This site on a DUF192 domain-containing protein poses a mixed chemical problem. It is spread over helices, strands and loops, where glutamates and polar amides lie among prolines and other hydrophobic side chains. A binder has to cover the greasy parts without burying polar groups that lack a partner.

Target sequence: MIKNTAFYLLLATAVGITSCGGGSEAKKENIKSNEEITEIPEPKFLREGELSFIAKDGKELKKIDIEIADDQQQQEQGLMYRKSMADSQGMLFIFPDSDQRNFWMHNTFISLDIIYANEKNEIVKICKNAEPLNENQNLSSDKNAKYVIEVNGGFSDKYGLAEGDKISFKR

Starting design, a 69-residue minibinder: MEEEKRKLLEEAKKLIEKYGDLEIDFATFSEKYGISFIVLKGEGDNYFHIFFDEEGNLVVKPFRMKRRR

Predicted structure:
């Protein structure tokens, strides 16, 4: 997801900082970091519904509990800062339109499978094992998608998901 | 949540004024998840995390995060 540029502009304006500082301040010491990223509060899983992955022959492959990201703020946050997720859990992104989608792993610490589905609930692309914190990956849907499902990396192989399979969800 | 958001933004403003080369990396003010925090990016792999601890105190903690870009 893309950073909120408008928020950054508002913060900078409200601060009223002029960057015309003296040259000697360029040697400011870096602030020593704490050793561990684990001190950042992580959102806890909040069940908002359920989703089933269904094979082309109609067999239910796996059913999961879902969180739902259906507005811009939730879609920008996604699974950022989560330290773990159960195989029985995932996040369903619902967009207002069907379009090509570009996802990324900004501040995302767990490996994910990113599953793209169209408006007919058909899986059109699976990006497997997206690497944590690697923003230089191609995680595009390539086809129009209305829905995106994020689950643990390796999920699709474990439960046999493929393009052409279906999703069915209930809020 | 408005009071927590205001305090977090004021602390971020203070840090940006003090260090000058910081930018917001991520910010959340979520009623849904009951969390609010700001992460500022400094030079290299250095960051600040601005949040409220379990006792409700505003805390600023530096940390390092290596990102592949």
């Amino acid at each position: 997801m893309i950073k909120n540029t408008a928020f950054y502009l508002l913060l900078a304006t409200a601060v009223g900082i002029t960057s015309c500082g003296g040259g000697s301040e360029a040697k400011k010491e870096n602030i020593k970091s704490n050793e561990e990223i684990t001190e950042i509060p992580e959102p806890k899983f909040l069940r908002e519904g359920e989703l089933s992955f269904i094979a082309k022959d109609g067999k239910e492959l796996k059913k999961i509990d879902i969180e739902i990201a259906d507005d811009q703020q939730q879609q920008e946050q996604g699974l950022m800062y989560r330290k773990s997720m159960a195989d029985s859990q995932g996040m369903l992104f619902i967009f207002p339109d069907s379009d090509q989608r570009n996802f990324w792993m900004h501040n995302t610490f767990i490996s994910l499978d990113i599953i793209y589905a169209n408006e007919k609930n058909e899986i059109v692309k699976i990006c497997k094992n997206a690497e944590p914190l690697n923003e230089n990956q191609n995680l595009s849907s390539d086809k129009n998608a209305k829905y995106v499902i994020e689950v643990n990396g390796g999920f699709s192989d474990k439960y046999g998901l493929a393009e052409g399979d279906k999703i069915s969800f209930k809020r | 949540m408005e009071e927590e958001k205001r305090k977090l933004l004021e602390e971020a403003k203070k840090l940006i004024e003090k260090y000058g080369d910081l930018e917001i990396d991520f910010a959340t003010f979520s009623e849904k998840y009951g969390i609010s925090f700001i992460v500022l990016k400094g030079e290299g792999d250095n960051y600040f995390h601005i949040f409220f601890d379990e006792e409700g105190n505003l805390v600023v903690k530096p940390f390092r995060m290596k990102r592949r870009r």

All structures and outcomes here are computed, and none has been confirmed by experiment. Mutations are always in the binder, and each mutant is made from, and compared with, the best design so far.

## Mutant 1

With I16V+F26N, binding is expected to decrease. In the starting design, binder Ile16 touches target Ile17, and binder Phe26 lies against target Gln77, Met80 and Tyr81. The mutant cannot be placed reliably. A small polar amide may be a poor substitute for the ring, though the shorter valine could also contribute.

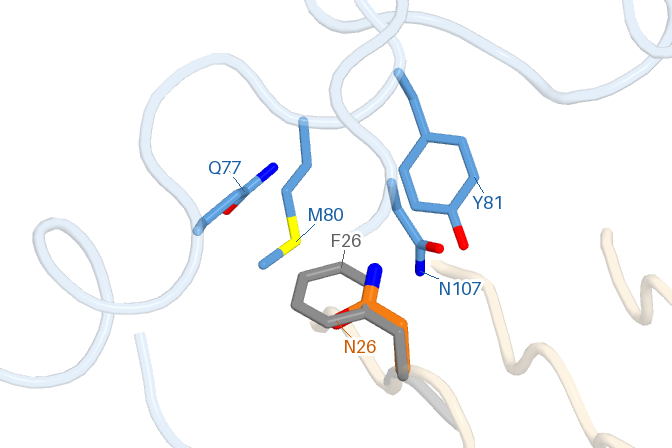
F26N overlaid on the earlier pose near Gln77, Met80 and Tyr81, with the old side chain gray, the new one orange and target residues blue. Dashes in these pictures mark polar contacts in a single prediction; the text goes by what most predictions agree on, which may be fewer bonds.

## Mutant 2

When I24M+D25I+R64K is modeled, the complex is destabilized and has no dependable pose. Binder Ile24 normally rests on target Leu11, while binder Arg64 has no steady partner. Binder Asp25 hydrogen-bonds to target Asn107, which an isoleucine side chain cannot do, so that loss is a plausible cause.

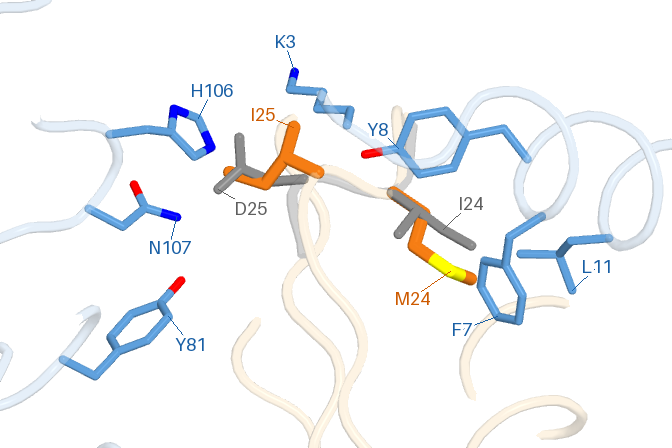
D25I and I24M overlaid on the earlier pose, near target Leu11, His106 and Asn107.

## Mutant 3

E17F+F37A is dropped, as it is predicted to bind worse, and its placement is uncertain. Binder Glu17 makes no consistent contact, but binder Phe37 leans on target Tyr81. Cutting that ring back to a methyl group probably removes useful packing.

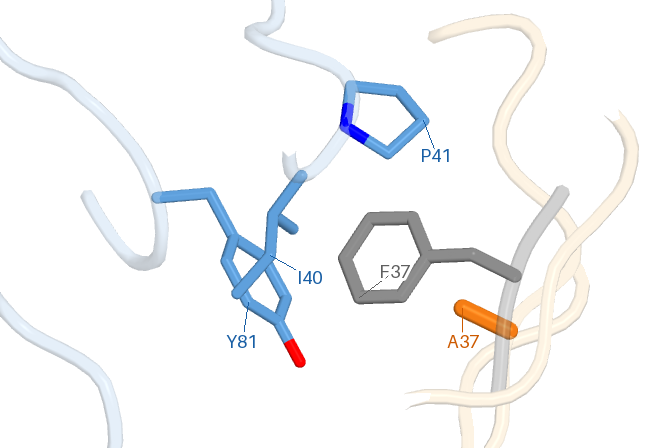
F37A beside target Ile40, Pro41 and Tyr81.

## Mutant 4

K32R+R64K disfavors binding in the model, again leaving no reliable pose. Binder Lys32 lies along target Leu46, forms a salt bridge with Glu48, and hydrogen-bonds to Gln74 and the Ile68 backbone. Arginine keeps the charge, but its broad, flat tip may not fit these partners. R64K, also present in mutant 2, cannot be ruled out.

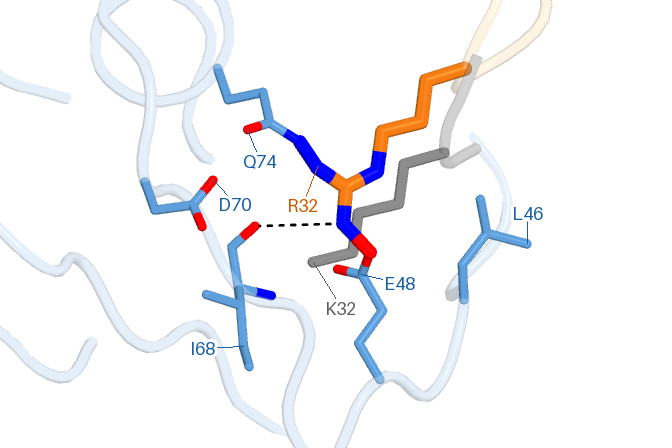
K32R among target Leu46, Glu48, Ile68 and Gln74.

## Mutant 5

For this binder, E23H+Y33L+R67K is predicted to hinder binding, and no clear pose emerges. Binder Tyr33 covers target Pro43 and Leu46 and hydrogen-bonds to Glu67, a bond leucine cannot make. Binder Arg67 engages target Asn107 and Glu135, which lysine may bridge less well. Either could matter, whereas binder Glu23 has no steady contact.

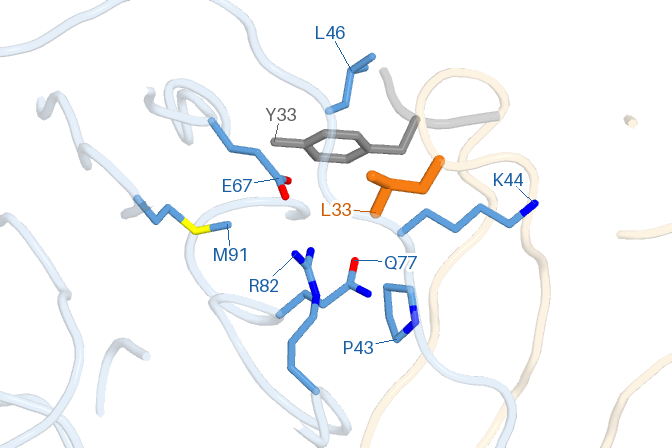
Y33L near target Pro43, Leu46 and Glu67.

## Mutant 6

With F26Y+H49V+P62A, binding is expected to stay about level, so the starting design stays. Binder Tyr26 keeps target Met80 and Tyr81 but not Gln77, which also loses its hydrogen bond to binder Thr28. Binder Val49 keeps target Ile40 but not Pro41, and binder Ala62 still meets target Ile31. These contacts seem to allow some variation.

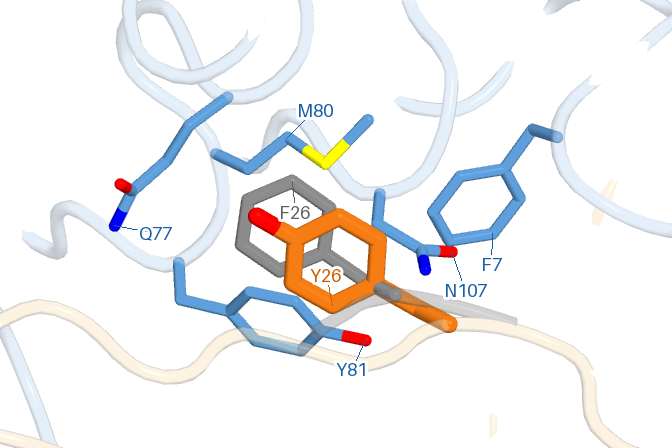
F26Y near target Gln77, Met80 and Tyr81.

## Mutant 7

When T28F+F51H is modeled, the complex is stabilized, and this becomes the best design so far. Binder Phe28 trades threonine's hydrogen bond to target Gln77 for packing against Gln73 and Gln77, whose methylene groups and flat amides can support a ring. Binder His51 keeps the contact with target Pro41. The pose shifts and binder Met65 reaches target Asn107, so the new ring is only one possible source of the gain.

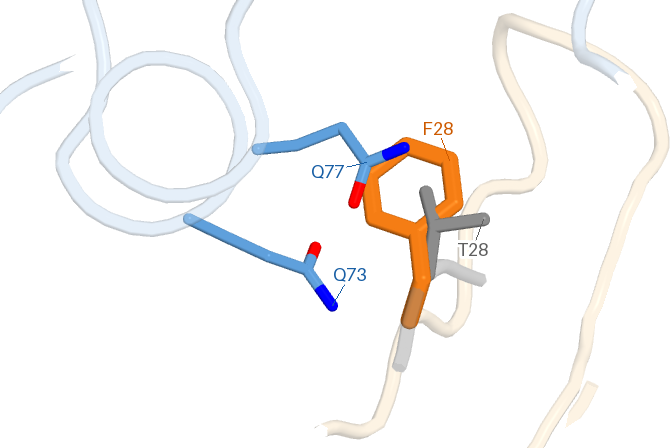
T28F beside target Gln73 and Gln77.

## Mutant 8

N46L+H51Y is dropped, with weaker binding predicted. Binder Leu46 only grazes target Ile31, where the asparagine had no steady partner. Binder Tyr51 adds target Ile40 to the Pro41 contact, and binder Asp25 gains a hydrogen bond to target His106. These added contacts do not explain the decline.

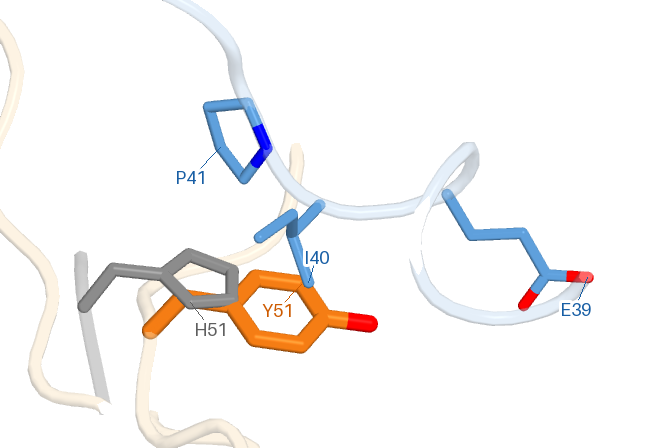
H51Y beside target Glu39, Ile40 and Pro41.

## Mutant 9

K18R+F29I has a roughly neutral influence on predicted binding and is not kept. Binder position 18 has no steady contact either way. Binder Phe29 hydrogen-bonds through its backbone to target Gln73, which Ile29 merely brushes. In the shifted pose, binder Phe28 and Phe37 both reach target Pro43, perhaps offsetting that loss.

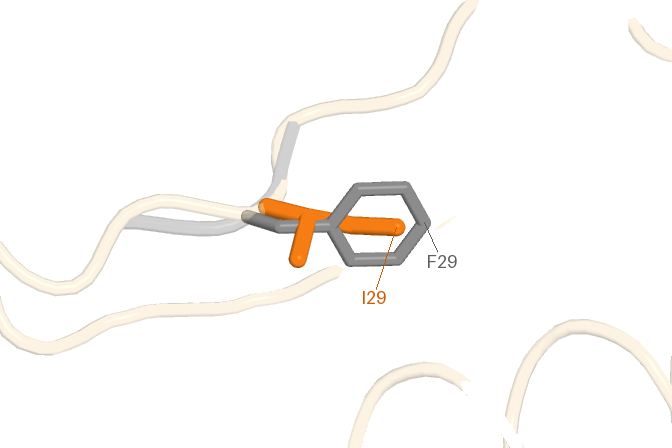
F29I, with the old binder overlaid on the new pose and no target residue close enough to draw.

## Mutant 10

F26Y+G42Y+P62A is predicted to hinder binding. As the pose shifts, binder Tyr26 keeps target Gln77 and Met80, gains Tyr81, and loses Phe7 and Glu76. Binder Ala62 leaves target Ile31, and binder Tyr42 finds no steady partner. Mutant 6 tolerated two of these mutations, which casts suspicion on the lost glycine, but the background differs too.

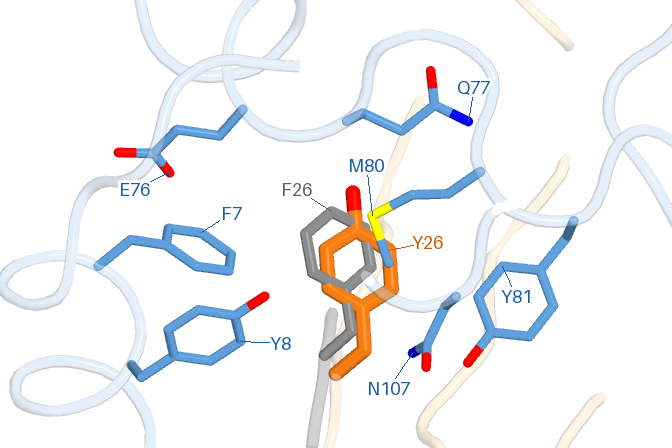
F26Y among target Phe7, Glu76, Gln77, Met80 and Tyr81.

## Mutant 11

With E43K+H49A, binding is expected to increase, and both mutations are carried forward. Binder position 43 has no steady contact before or after. Binder His49 lay on target Ile40 and Pro41, whereas Ala49 just skims Ile40. The binder resettles, its Phe28 reaching target Pro43 and Tyr81 and its Phe29 backbone bonding to target Gln77, while a few other contacts lapse. Less bulk may permit this seating, or the charge reversal may suit the acidic site.

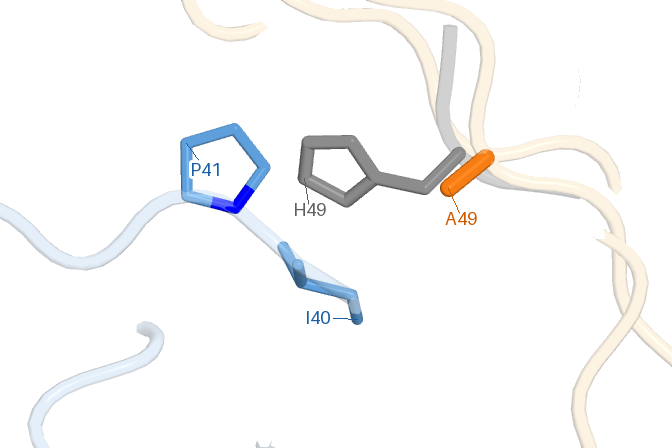
H49A beside target Ile40 and Pro41.

## Mutant 12

When R67L+R68Y is modeled, the complex is strongly destabilized. Binder Leu67 touches target Leu133 but gives up arginine's hydrogen bond to Asn107 and salt bridge to Glu135. Binder Tyr68 still pairs with the target backbone but loses the salt bridge to Glu131. The pose also shifts. This acidic loop appears to need positive charge, which added packing does not replace.

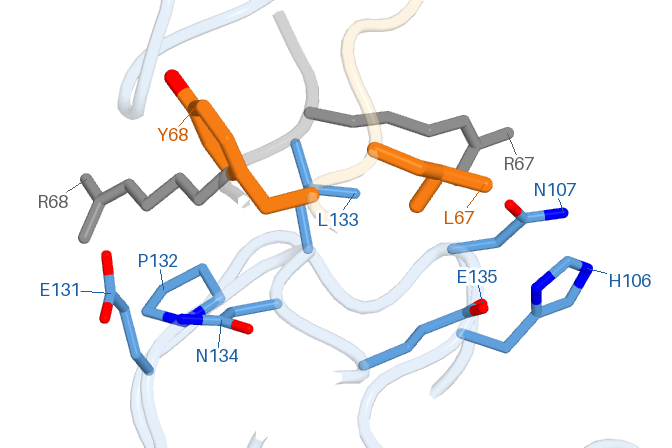
R67L and R68Y near target Asn107, Glu131, Leu133 and Glu135.

## Mutant 13

F37Y+K66F is dropped, with much weaker binding predicted. Binder Tyr37 gains a hydrogen bond to target Gln77 but loses Pro41, and binder Phe66, like the lysine, hardly meets target Leu133. In the altered pose, binder Phe28 leaves target Pro43 and Tyr81, and Gln77 loses its bond to the binder's Phe29 backbone. The new hydroxyl may compete for Gln77, though the lost positive charge could also matter.

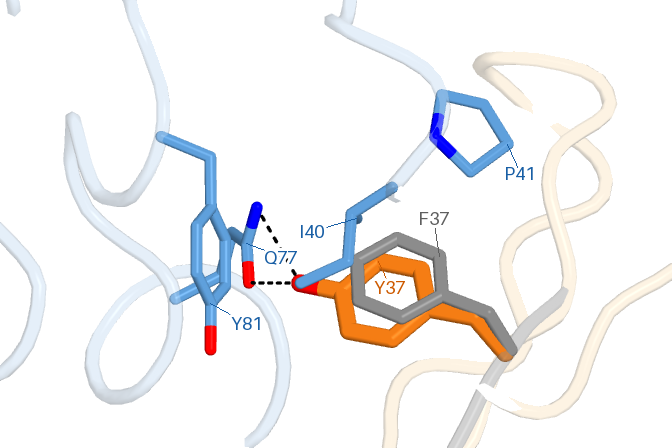
F37Y near target Ile40, Pro41, Gln77 and Tyr81, with the old binder overlaid on the new pose.

## Mutant 14

A27P+I35L+K61A favors binding in the model and becomes the best design so far. Binder Pro27 has no steady contact, binder Leu35 covers target Pro41 and Pro43 as isoleucine did, and binder position 61 remains marginal to target Glu39. The gains lie in the binder's tail after a shift in pose: Met65 meets target Asn107, Arg67 lies against target Glu135, and Arg68 pairs with that glutamate's backbone. The benefit seems indirect and cannot be assigned to one mutation.

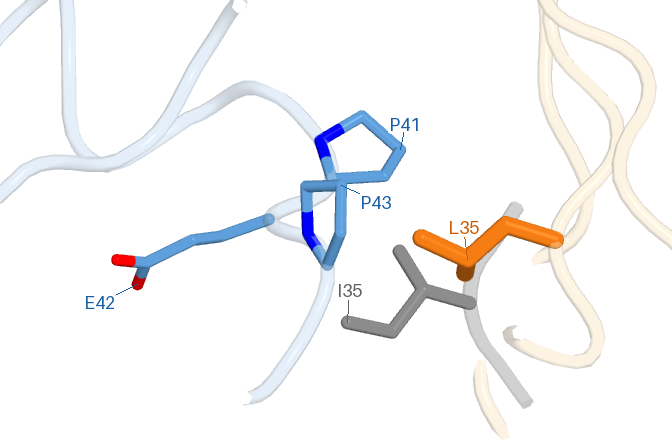
I35L beside target Pro41, Glu42 and Pro43.

## Mutant 15

D21E+L35A+F63R is predicted to hinder binding severely, leaving no trustworthy pose. Binder Asp21 has no steady partner. Binder Leu35 covers target Pro41 and Pro43, and binder Phe63 rests on target Glu36 and Ile40. Shrinking one and charging the other probably strips hydrophobic cover from this stretch, even with glutamate nearby.

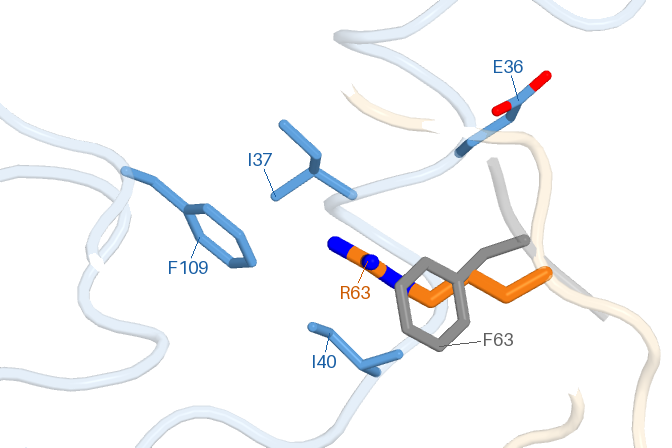
F63R overlaid on the earlier pose, near target Glu36, Ile37 and Ile40.

## Mutant 16

With I16L+Y33P, binding is expected to fall sharply, and the binder cannot be placed reliably. Binder Ile16 has no steady contact by now, but binder Tyr33 sits on target Pro43 and hydrogen-bonds to Glu67 and Arg82. Proline, like the earlier leucine, lacks both the aromatic ring and the hydroxyl, which suggests that tyrosine matters here.

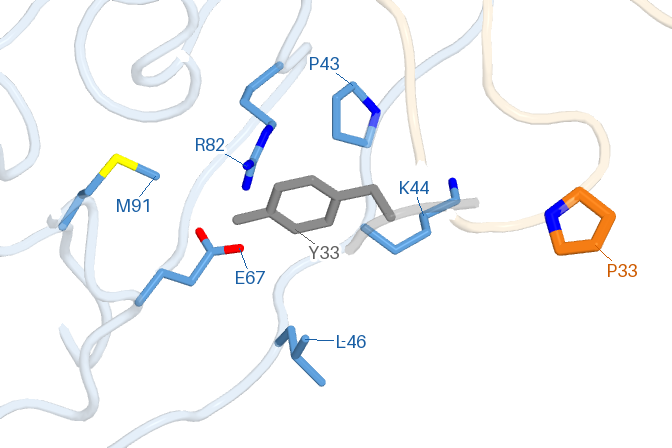
Y33P overlaid on the earlier pose, near target Pro43, Glu67 and Arg82.

## Mutant 17

When F26L+K66W is modeled, the complex is greatly destabilized. Binder Leu26 keeps target Met80 but loses Gln77, and binder Trp66 only grazes target Leu133. The pose moves, and binder Arg67 separates from target Asn107 and Glu135. Both mutants with an aromatic residue at binder position 66 fare much worse, but neither separates it from the loss of a phenylalanine elsewhere.

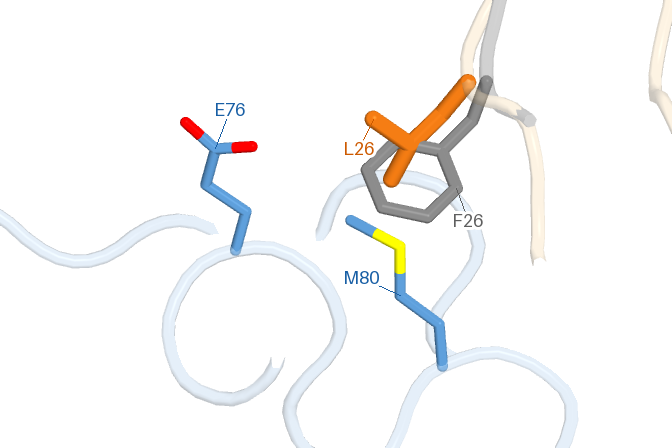
F26L near target Glu76 and Met80, with the old binder overlaid on the new pose.

## Mutant 18

Y19S+G20Q is dropped, as it is predicted to bind far worse. Neither binder position has a steady contact before or after, yet the pose changes. Binder Asp53, Asn57 and Leu58 pick up target Ile31 or Lys32, while binder Arg67 loses target Asn107 and Glu135. Glycines often let a helix end in a tight turn, so the binder's own shape may be disturbed.

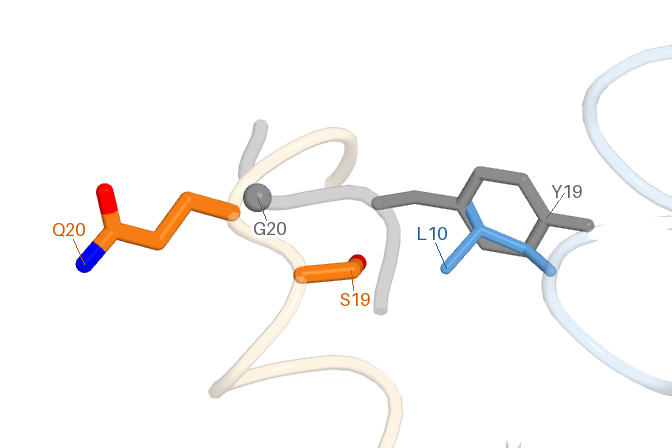
Y19S and G20Q near target Leu10, with the old binder overlaid on the new pose.

## What this target wants

The overall best is mutant 14, which carries A27P+T28F+I35L+E43K+H49A+F51H+K61A. It is predicted to bind far better than the starting design, with a confidently modeled interface.

Final design: MEEEKRKLLEEAKKLIEKYGDLEIDFPFFSEKYGLSFIVLKGKGDNYFAIHFDEEGNLVVAPFRMKRRR

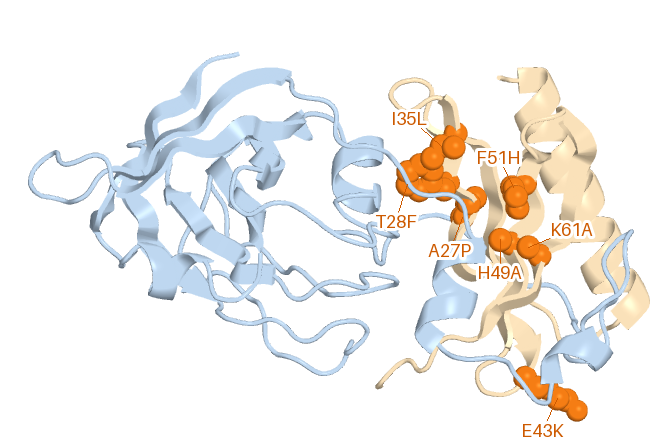
The final complex, with the target pale blue, the binder pale orange and side chains that differ from the start as orange spheres.

The predictions favor a hydrophobic center, with phenylalanines at binder positions 26, 28 and 37 and leucine at 35 covering target Pro41, Pro43, Gln77, Met80 and Tyr81. Beside these, binder His51 meets target Pro41, and Phe63 and a small Ala49 meet target Ile40.

Around that center they favor specific polar partners: binder Asp25 for target His106 and Asn107, binder Lys32 for target Glu48, Gln74 and the Ile68 backbone, and binder Tyr33 for target Glu67 and Arg82. In the binder's tail, Met65 covers target Phe109 and Leu133, while Arg67 and Arg68 pair with target Glu135 and Glu131.

They disfavor shrinking the central hydrophobic side chains, replacing those polar partners even conservatively, putting aromatics at binder position 66, and altering the binder's Tyr19 and Gly20 despite their lack of contacts. Because every mutant combines mutations, each single-position preference remains an inference.